The target was the iron transporter FeoA from Pseudomonadota.

Target sequence: MDMSRTVVPALDLVSLPRRQRATVAAIDWTRLAVPEARRLRELGFDEGVAVEVLHRASLGSGPIACRIGRMTVALRRAVAGAVHVAPATAE

Starting nanobody (VHH), numbered sequentially: EVKLVESGGGLVQPGGSLRLSCAASGSLSRFILMGWYRQTPGKQRDLVADITSNGDANYGDSVKGRFTISRDNTKNTVYLQMNSLKPEDTAVYYCYGAIDGEPDYWGQGTQVTVSS

All structures and outcomes described here came from model predictions, and none was measured experimentally.

## Variant 1: Y59F/G101F

Y59F removed a hydroxyl from the binder's CDR2, and G101F added an aromatic ring to CDR3. The starting parent sequence had no reliable pose, so neither original residue had assignable contacts. Predicted binding by the Y59F/G101F variant trailed that of the parent sequence. The variant also lacked a reliable pose, leaving no structural explanation.

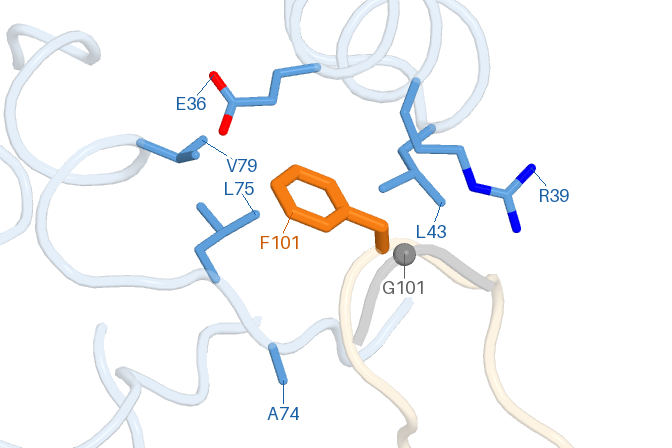
G101F near target E36, R39 and L43, with the parent overlaid on the variant's pose (old side chain gray, new one orange, target residues blue). These views use one predicted model apiece and draw its polar contacts as dashes; only those that persist from model to model count as bonds in the text.

## Variant 2: T52A/D104T

T52A shortened a CDR2 side chain, and D104T removed a charge from CDR3, again at positions with no established contacts. In the presence of T52A/D104T, modelled binding appeared diminished. No credible complex emerged to explain why, and the starting sequence remained the parent.

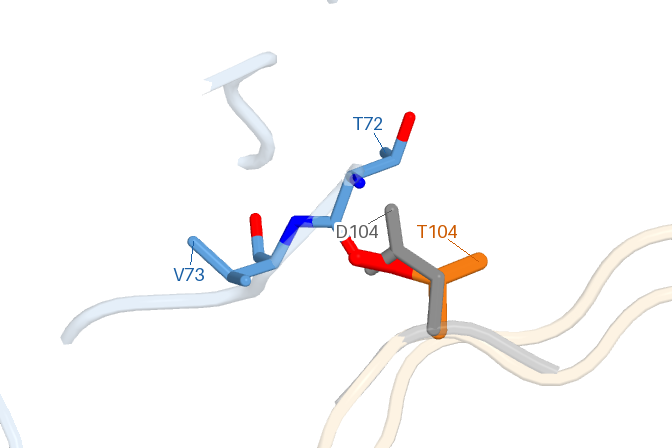
D104T near target T72 and V73, with the parent overlaid on the variant's pose.

## Variant 3: N54D/E102G

N54D added a negative charge to CDR2, while E102G removed one from CDR3. Neither original residue had known partners. Predicted affinity after N54D/E102G stood above that of the parent sequence, and both substitutions were carried forward.

A defined pose appeared. Binder D54 lay against target M71 and T72, hydrogen-bonding to the side chain and backbone of T72, while the backbone of binder G102 bonded to target H55. Aspartate is a good hydrogen-bond acceptor and glycine lets a loop approach closely, so either could have helped.

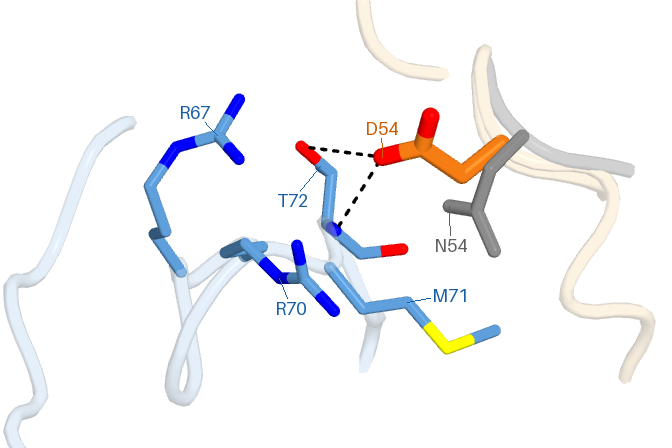
N54D with target R67, R70, M71 and T72.

## Variant 4: D54E/P103V

D54E lengthened the binder side chain that bonded to target T72, and P103V replaced a CDR3 proline that grazed target H55. Predicted binding by the D54E/P103V variant fell far behind that of the parent sequence, and the pose became uncertain. The extra methylene may have displaced the carboxylate from its partners, or the branched valine may have reshaped CDR3.

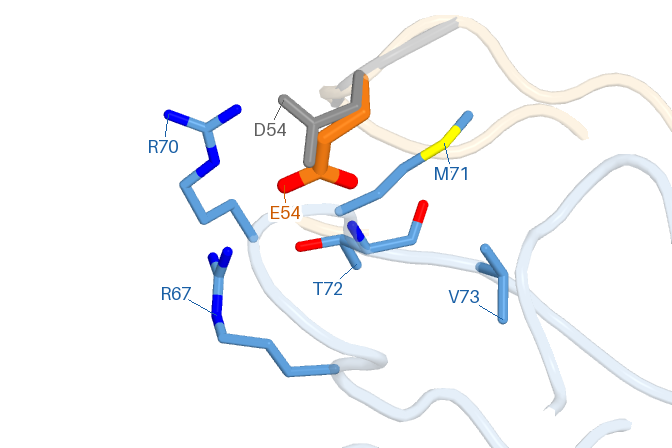
D54E near target M71, T72 and V73, with the variant overlaid on the parent's pose.

## Variant 5: A57T/A98L/D100N

Binder A57, in CDR2, brushed target R39. In CDR3, A98 rested on target H55, and D100 formed salt bridges with target R18 and R19 while touching L54. In the presence of A57T/A98L/D100N, predicted binding was greatly enhanced, and this variant became the parent sequence.

The binder shifted on the target. Its L98 packed against target P63 and A65, N100 hydrogen-bonded to target T72, and T57 only grazed target R76. Binder I32 left target L54 for A65, V73 and A74, and binder T52 lost its contacts with target T72. Better coverage of a nonpolar patch by leucine and isoleucine plausibly contributed, although no single substitution could be credited.

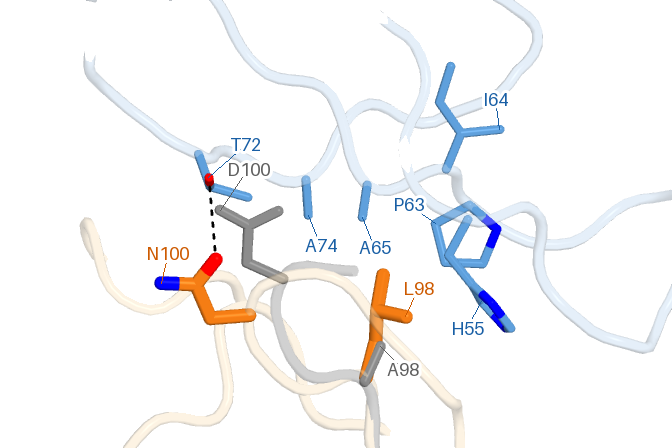
A98L and D100N near target P63, A65 and T72, with the parent overlaid on the variant's pose.

## Variant 6: N58G/D104T

Binder N58, in CDR2, lay against target R76. D104, in CDR3, hydrogen-bonded to target H55 and S58 and packed on A57. Computed affinity after N58G/D104T stood far below that of the parent sequence, with no dependable pose. Glycine offered no side chain to the arginine, and threonine probably could not reproduce the carboxylate's hydrogen bonds.

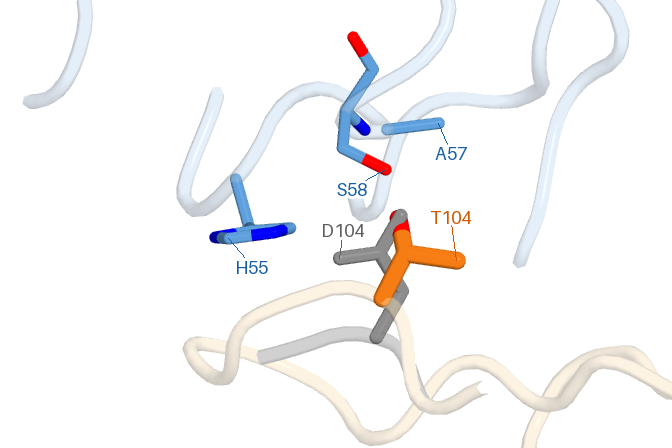
D104T near target H55, A57 and S58, with the variant overlaid on the parent's pose.

## Variant 7: Y96R/G102R

Two arginines entered CDR3, replacing Y96, which packed on target P63, and G102, which lightly touched target H55 and A65. Predicted binding by the Y96R/G102R variant lagged far behind that of the parent sequence, and its placement was unresolved. Aromatic rings pack well against proline, an advantage probably lost here. Added positive charge may also have been unwelcome on a target surface bearing several arginines.

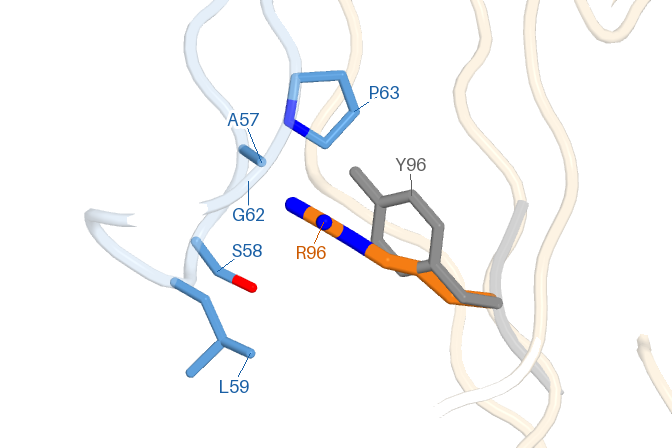
Y96R near target L59, G62 and P63, with the variant overlaid on the parent's pose.

## Variant 8: L33T/G102R

G102R, beside target H55 and A65, was next paired with L33T in CDR1, where the leucine covered target P63 and A74. In the presence of L33T/G102R, modelled binding appeared sharply diminished, and no reliable pose remained. The smaller, more polar threonine may have left the nonpolar patch exposed, though the arginine could equally have been responsible.

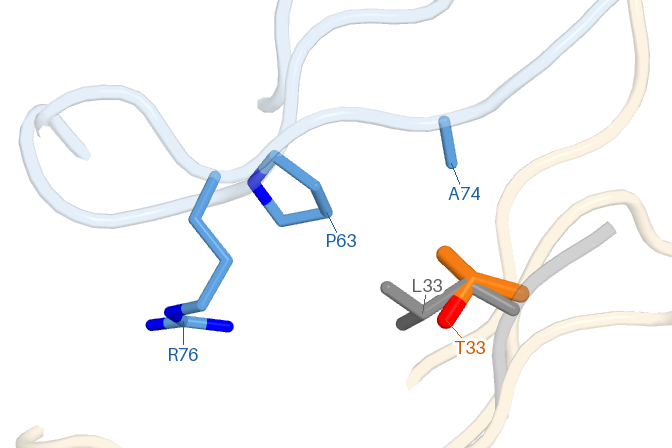
L33T with target P63, A74 and R76.

## Variant 9: Y96G/G102E

Y96G removed the binder ring resting on target P63, and G102E restored the original glutamate near target H55 and A65. Predicted affinity after Y96G/G102E stood far below that of the parent sequence, and the model found no convincing complex. Both charges had now fared poorly at binder position 102, suggesting limited room there, but each had accompanied the loss of a packing residue.

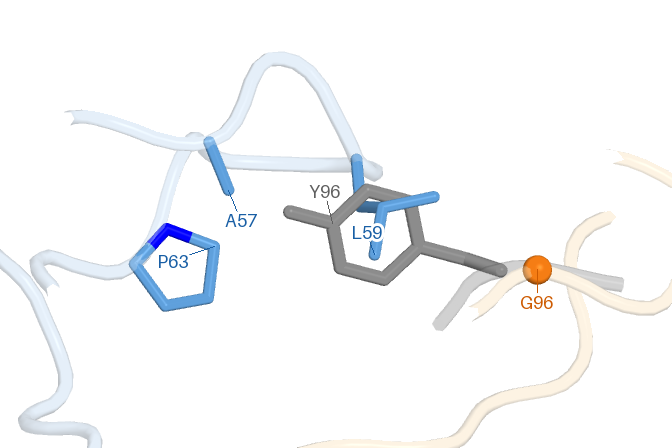
Y96G with target A57, L59 and P63.

## Variant 10: N58Q/D104H

N58Q extended the binder amide lying on target R76, and D104H put an imidazole in place of the carboxylate bonded to target H55 and S58. Expected binding by the N58Q/D104H variant trailed that of the parent sequence by a wide margin, without a settled pose. Histidine, like threonine before it, probably lacked the shape and charge for those bonds, although position 58 had changed both times.

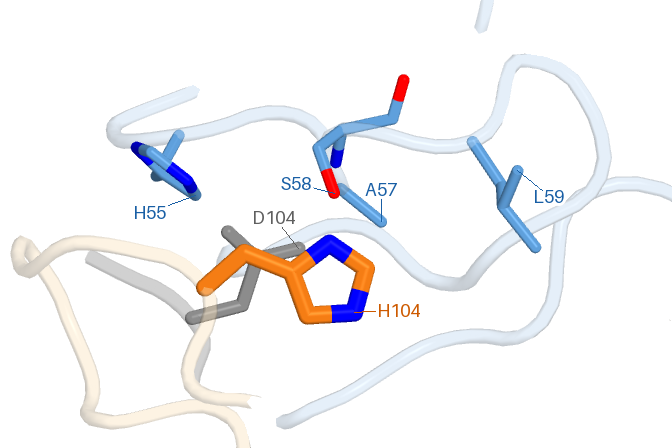
D104H near target H55, A57, S58 and L59, with the variant overlaid on the parent's pose.

## Variant 11: T52S/Y96L/G101F

Binder T52 packed on target R39, Y96 on target P63, and G101 skimmed target L54, H55 and T72. In the presence of T52S/Y96L/G101F, predicted binding was greatly diminished, and the pose was no longer defined. Serine and leucine each offered less packing surface, while phenylalanine may have crowded the turn in CDR3.

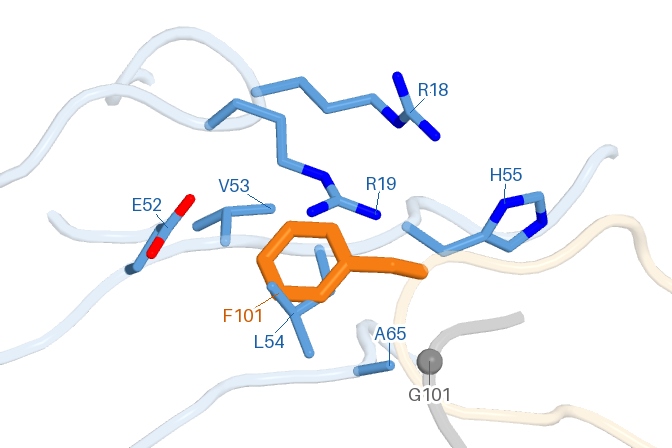
G101F near target R19, L54 and H55, with the variant overlaid on the parent's pose.

## Variant 12: D54N/N58L

Since the shift in pose, binder D54 had formed a salt bridge with R39 on a target helix, while binder N58 lay against target R76. Modelled affinity after D54N/N58L stood far below that of the parent sequence, with no trustworthy pose. Asparagine kept the size of aspartate but not its charge, so loss of the salt bridge was a likely cause. Leucine may also have suited the arginine less well than a polar amide.

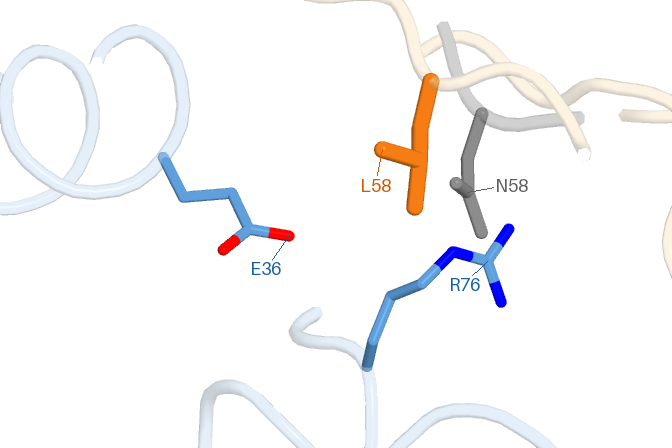
N58L with target E36 and R76.

## Variant 13: T52I/Y96I

Isoleucine replaced both binder T52, against target R39, and binder Y96, against target P63. Predicted binding by the T52I/Y96I variant fell far short of that of the parent sequence, and the binder could not be placed reliably. Neither leucine nor isoleucine had stood in for the tyrosine, hinting that its flat ring mattered beyond hydrophobicity. The bulkier side chain at position 52 may also have interfered.

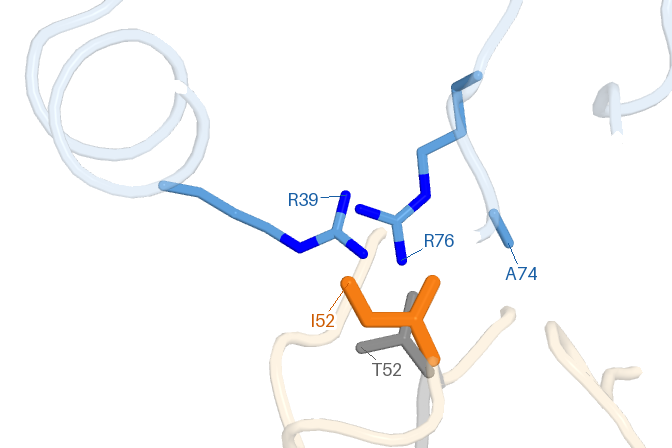
T52I near target R39, A74 and R76, with the variant overlaid on the parent's pose.

## Variant 14: N58Q/L98R

N58Q again altered the binder's contact with target R76, this time alongside replacement of L98, which sat on target P63 and A65. In the presence of N58Q/L98R, computed binding appeared much weaker, and the pose became unreliable. Burying a charge against proline and alanine would be costly, although the glutamine's share could not be separated.

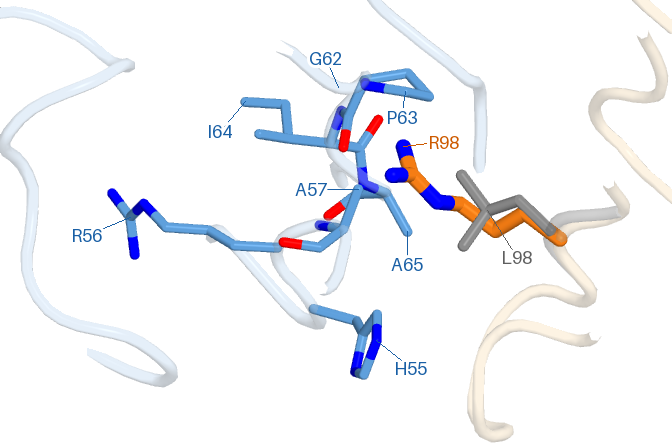
L98R near target H55, P63 and A65, with the variant overlaid on the parent's pose.

## Variant 15: D50E/D54G/L98I

Binder D50 and D54, both in CDR2, formed salt bridges with target R76 and R39, respectively, and binder L98 packed on target P63 and A65. Predicted affinity after D50E/D54G/L98I stood far below that of the parent sequence, and no clear pose survived. Glycine could not form a salt bridge. Even the two conservative substitutions may have mattered, since one lengthened an acid and the other moved a branch point.

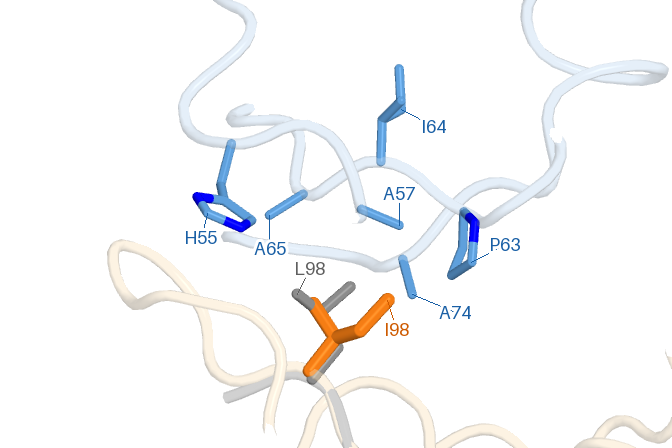
L98I near target H55, P63 and A65, with the variant overlaid on the parent's pose.

## Variant 16: N100D/P103G

N100D returned the original aspartate to a binder position that packed on and hydrogen-bonded to target T72. P103G replaced the proline grazing target H55. Predicted binding by the N100D/P103G variant surpassed that of the parent sequence, and both substitutions were retained.

Binder D100 still packed on target T72 but lost the hydrogen bond, and G103 made only slight contact with target H55. The contacts therefore did not explain the gain. Glycine may have relaxed CDR3, or the added negative charge may have complemented the target's arginines.

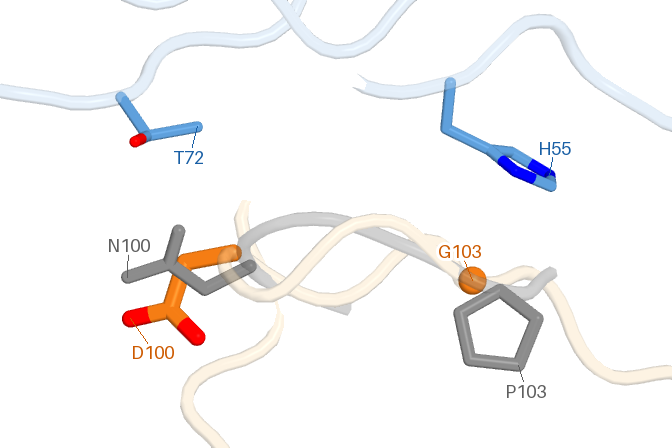
N100D and P103G with target H55 and T72.

## Variant 17: R30K/G103R

Binder R30, in CDR1, hydrogen-bonded to the backbone of target T72, while G103 lay at the edge of target H55. In the presence of R30K/G103R, predicted binding appeared diminished, and the parent sequence was kept. K30 made no persistent target contact, and R103 merely brushed target H55. Lysine apparently could not replace the guanidinium's hydrogen bond, and the new arginine added charge without gaining a partner.

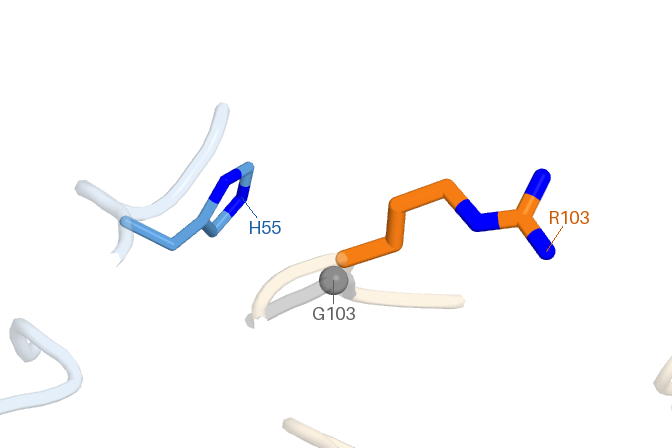
G103R with target H55.

## The preferred design

Variant 16 was the best overall, with a confidently modelled interface and predicted binding far above that of the starting nanobody. It carried N54D/A57T/A98L/E102G/P103G, position 100 having returned to aspartate.

Final sequence: EVKLVESGGGLVQPGGSLRLSCAASGSLSRFILMGWYRQTPGKQRDLVADITSDGDTNYGDSVKGRFTISRDNTKNTVYLQMNSLKPEDTAVYYCYGLIDGGGDYWGQGTQVTVSS

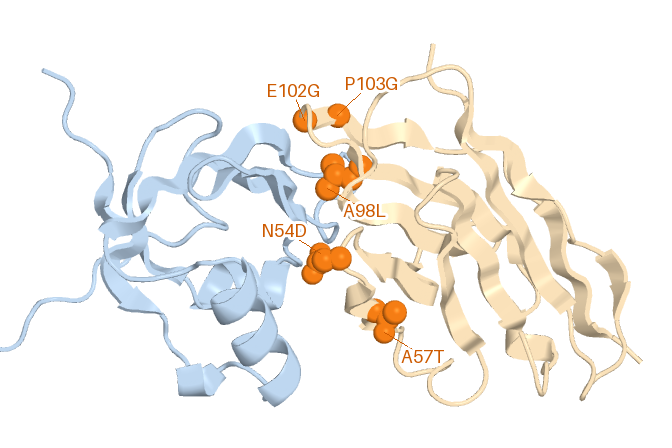
The whole final complex, with the target pale blue, the binder pale orange and side chains differing from the start shown as orange spheres.

The predictions favored a nonpolar center flanked by acidic side chains. Binder I32, L33 and L98 covered the target patch formed by P63, A65, V73 and A74, and the aromatic Y96 rested on target P63. Framework Y37 and W106 extended this packing to target L59.

On one flank, short CDR2 acids met the target's arginines: binder D54 paired with R39, and D50 and D56 with R76, supported by packing from the small polar T52 and N58. Elsewhere, binder D104 hydrogen-bonded to target H55 and S58, binder R30 bonded to the backbone of target T72, and binder D100 packed on that same threonine. Glycines occupied binder positions 101 to 103, where the loop passed target H55.

The predictions disfavored charged or smaller residues in the nonpolar center, loss of the aromatic ring at position 96, removal or lengthening of the salt-bridging aspartates, replacement of D104, and bulky side chains in the glycine turn. Because every variant combined substitutions, these preferences were inferences from recurring patterns, with no position tested alone.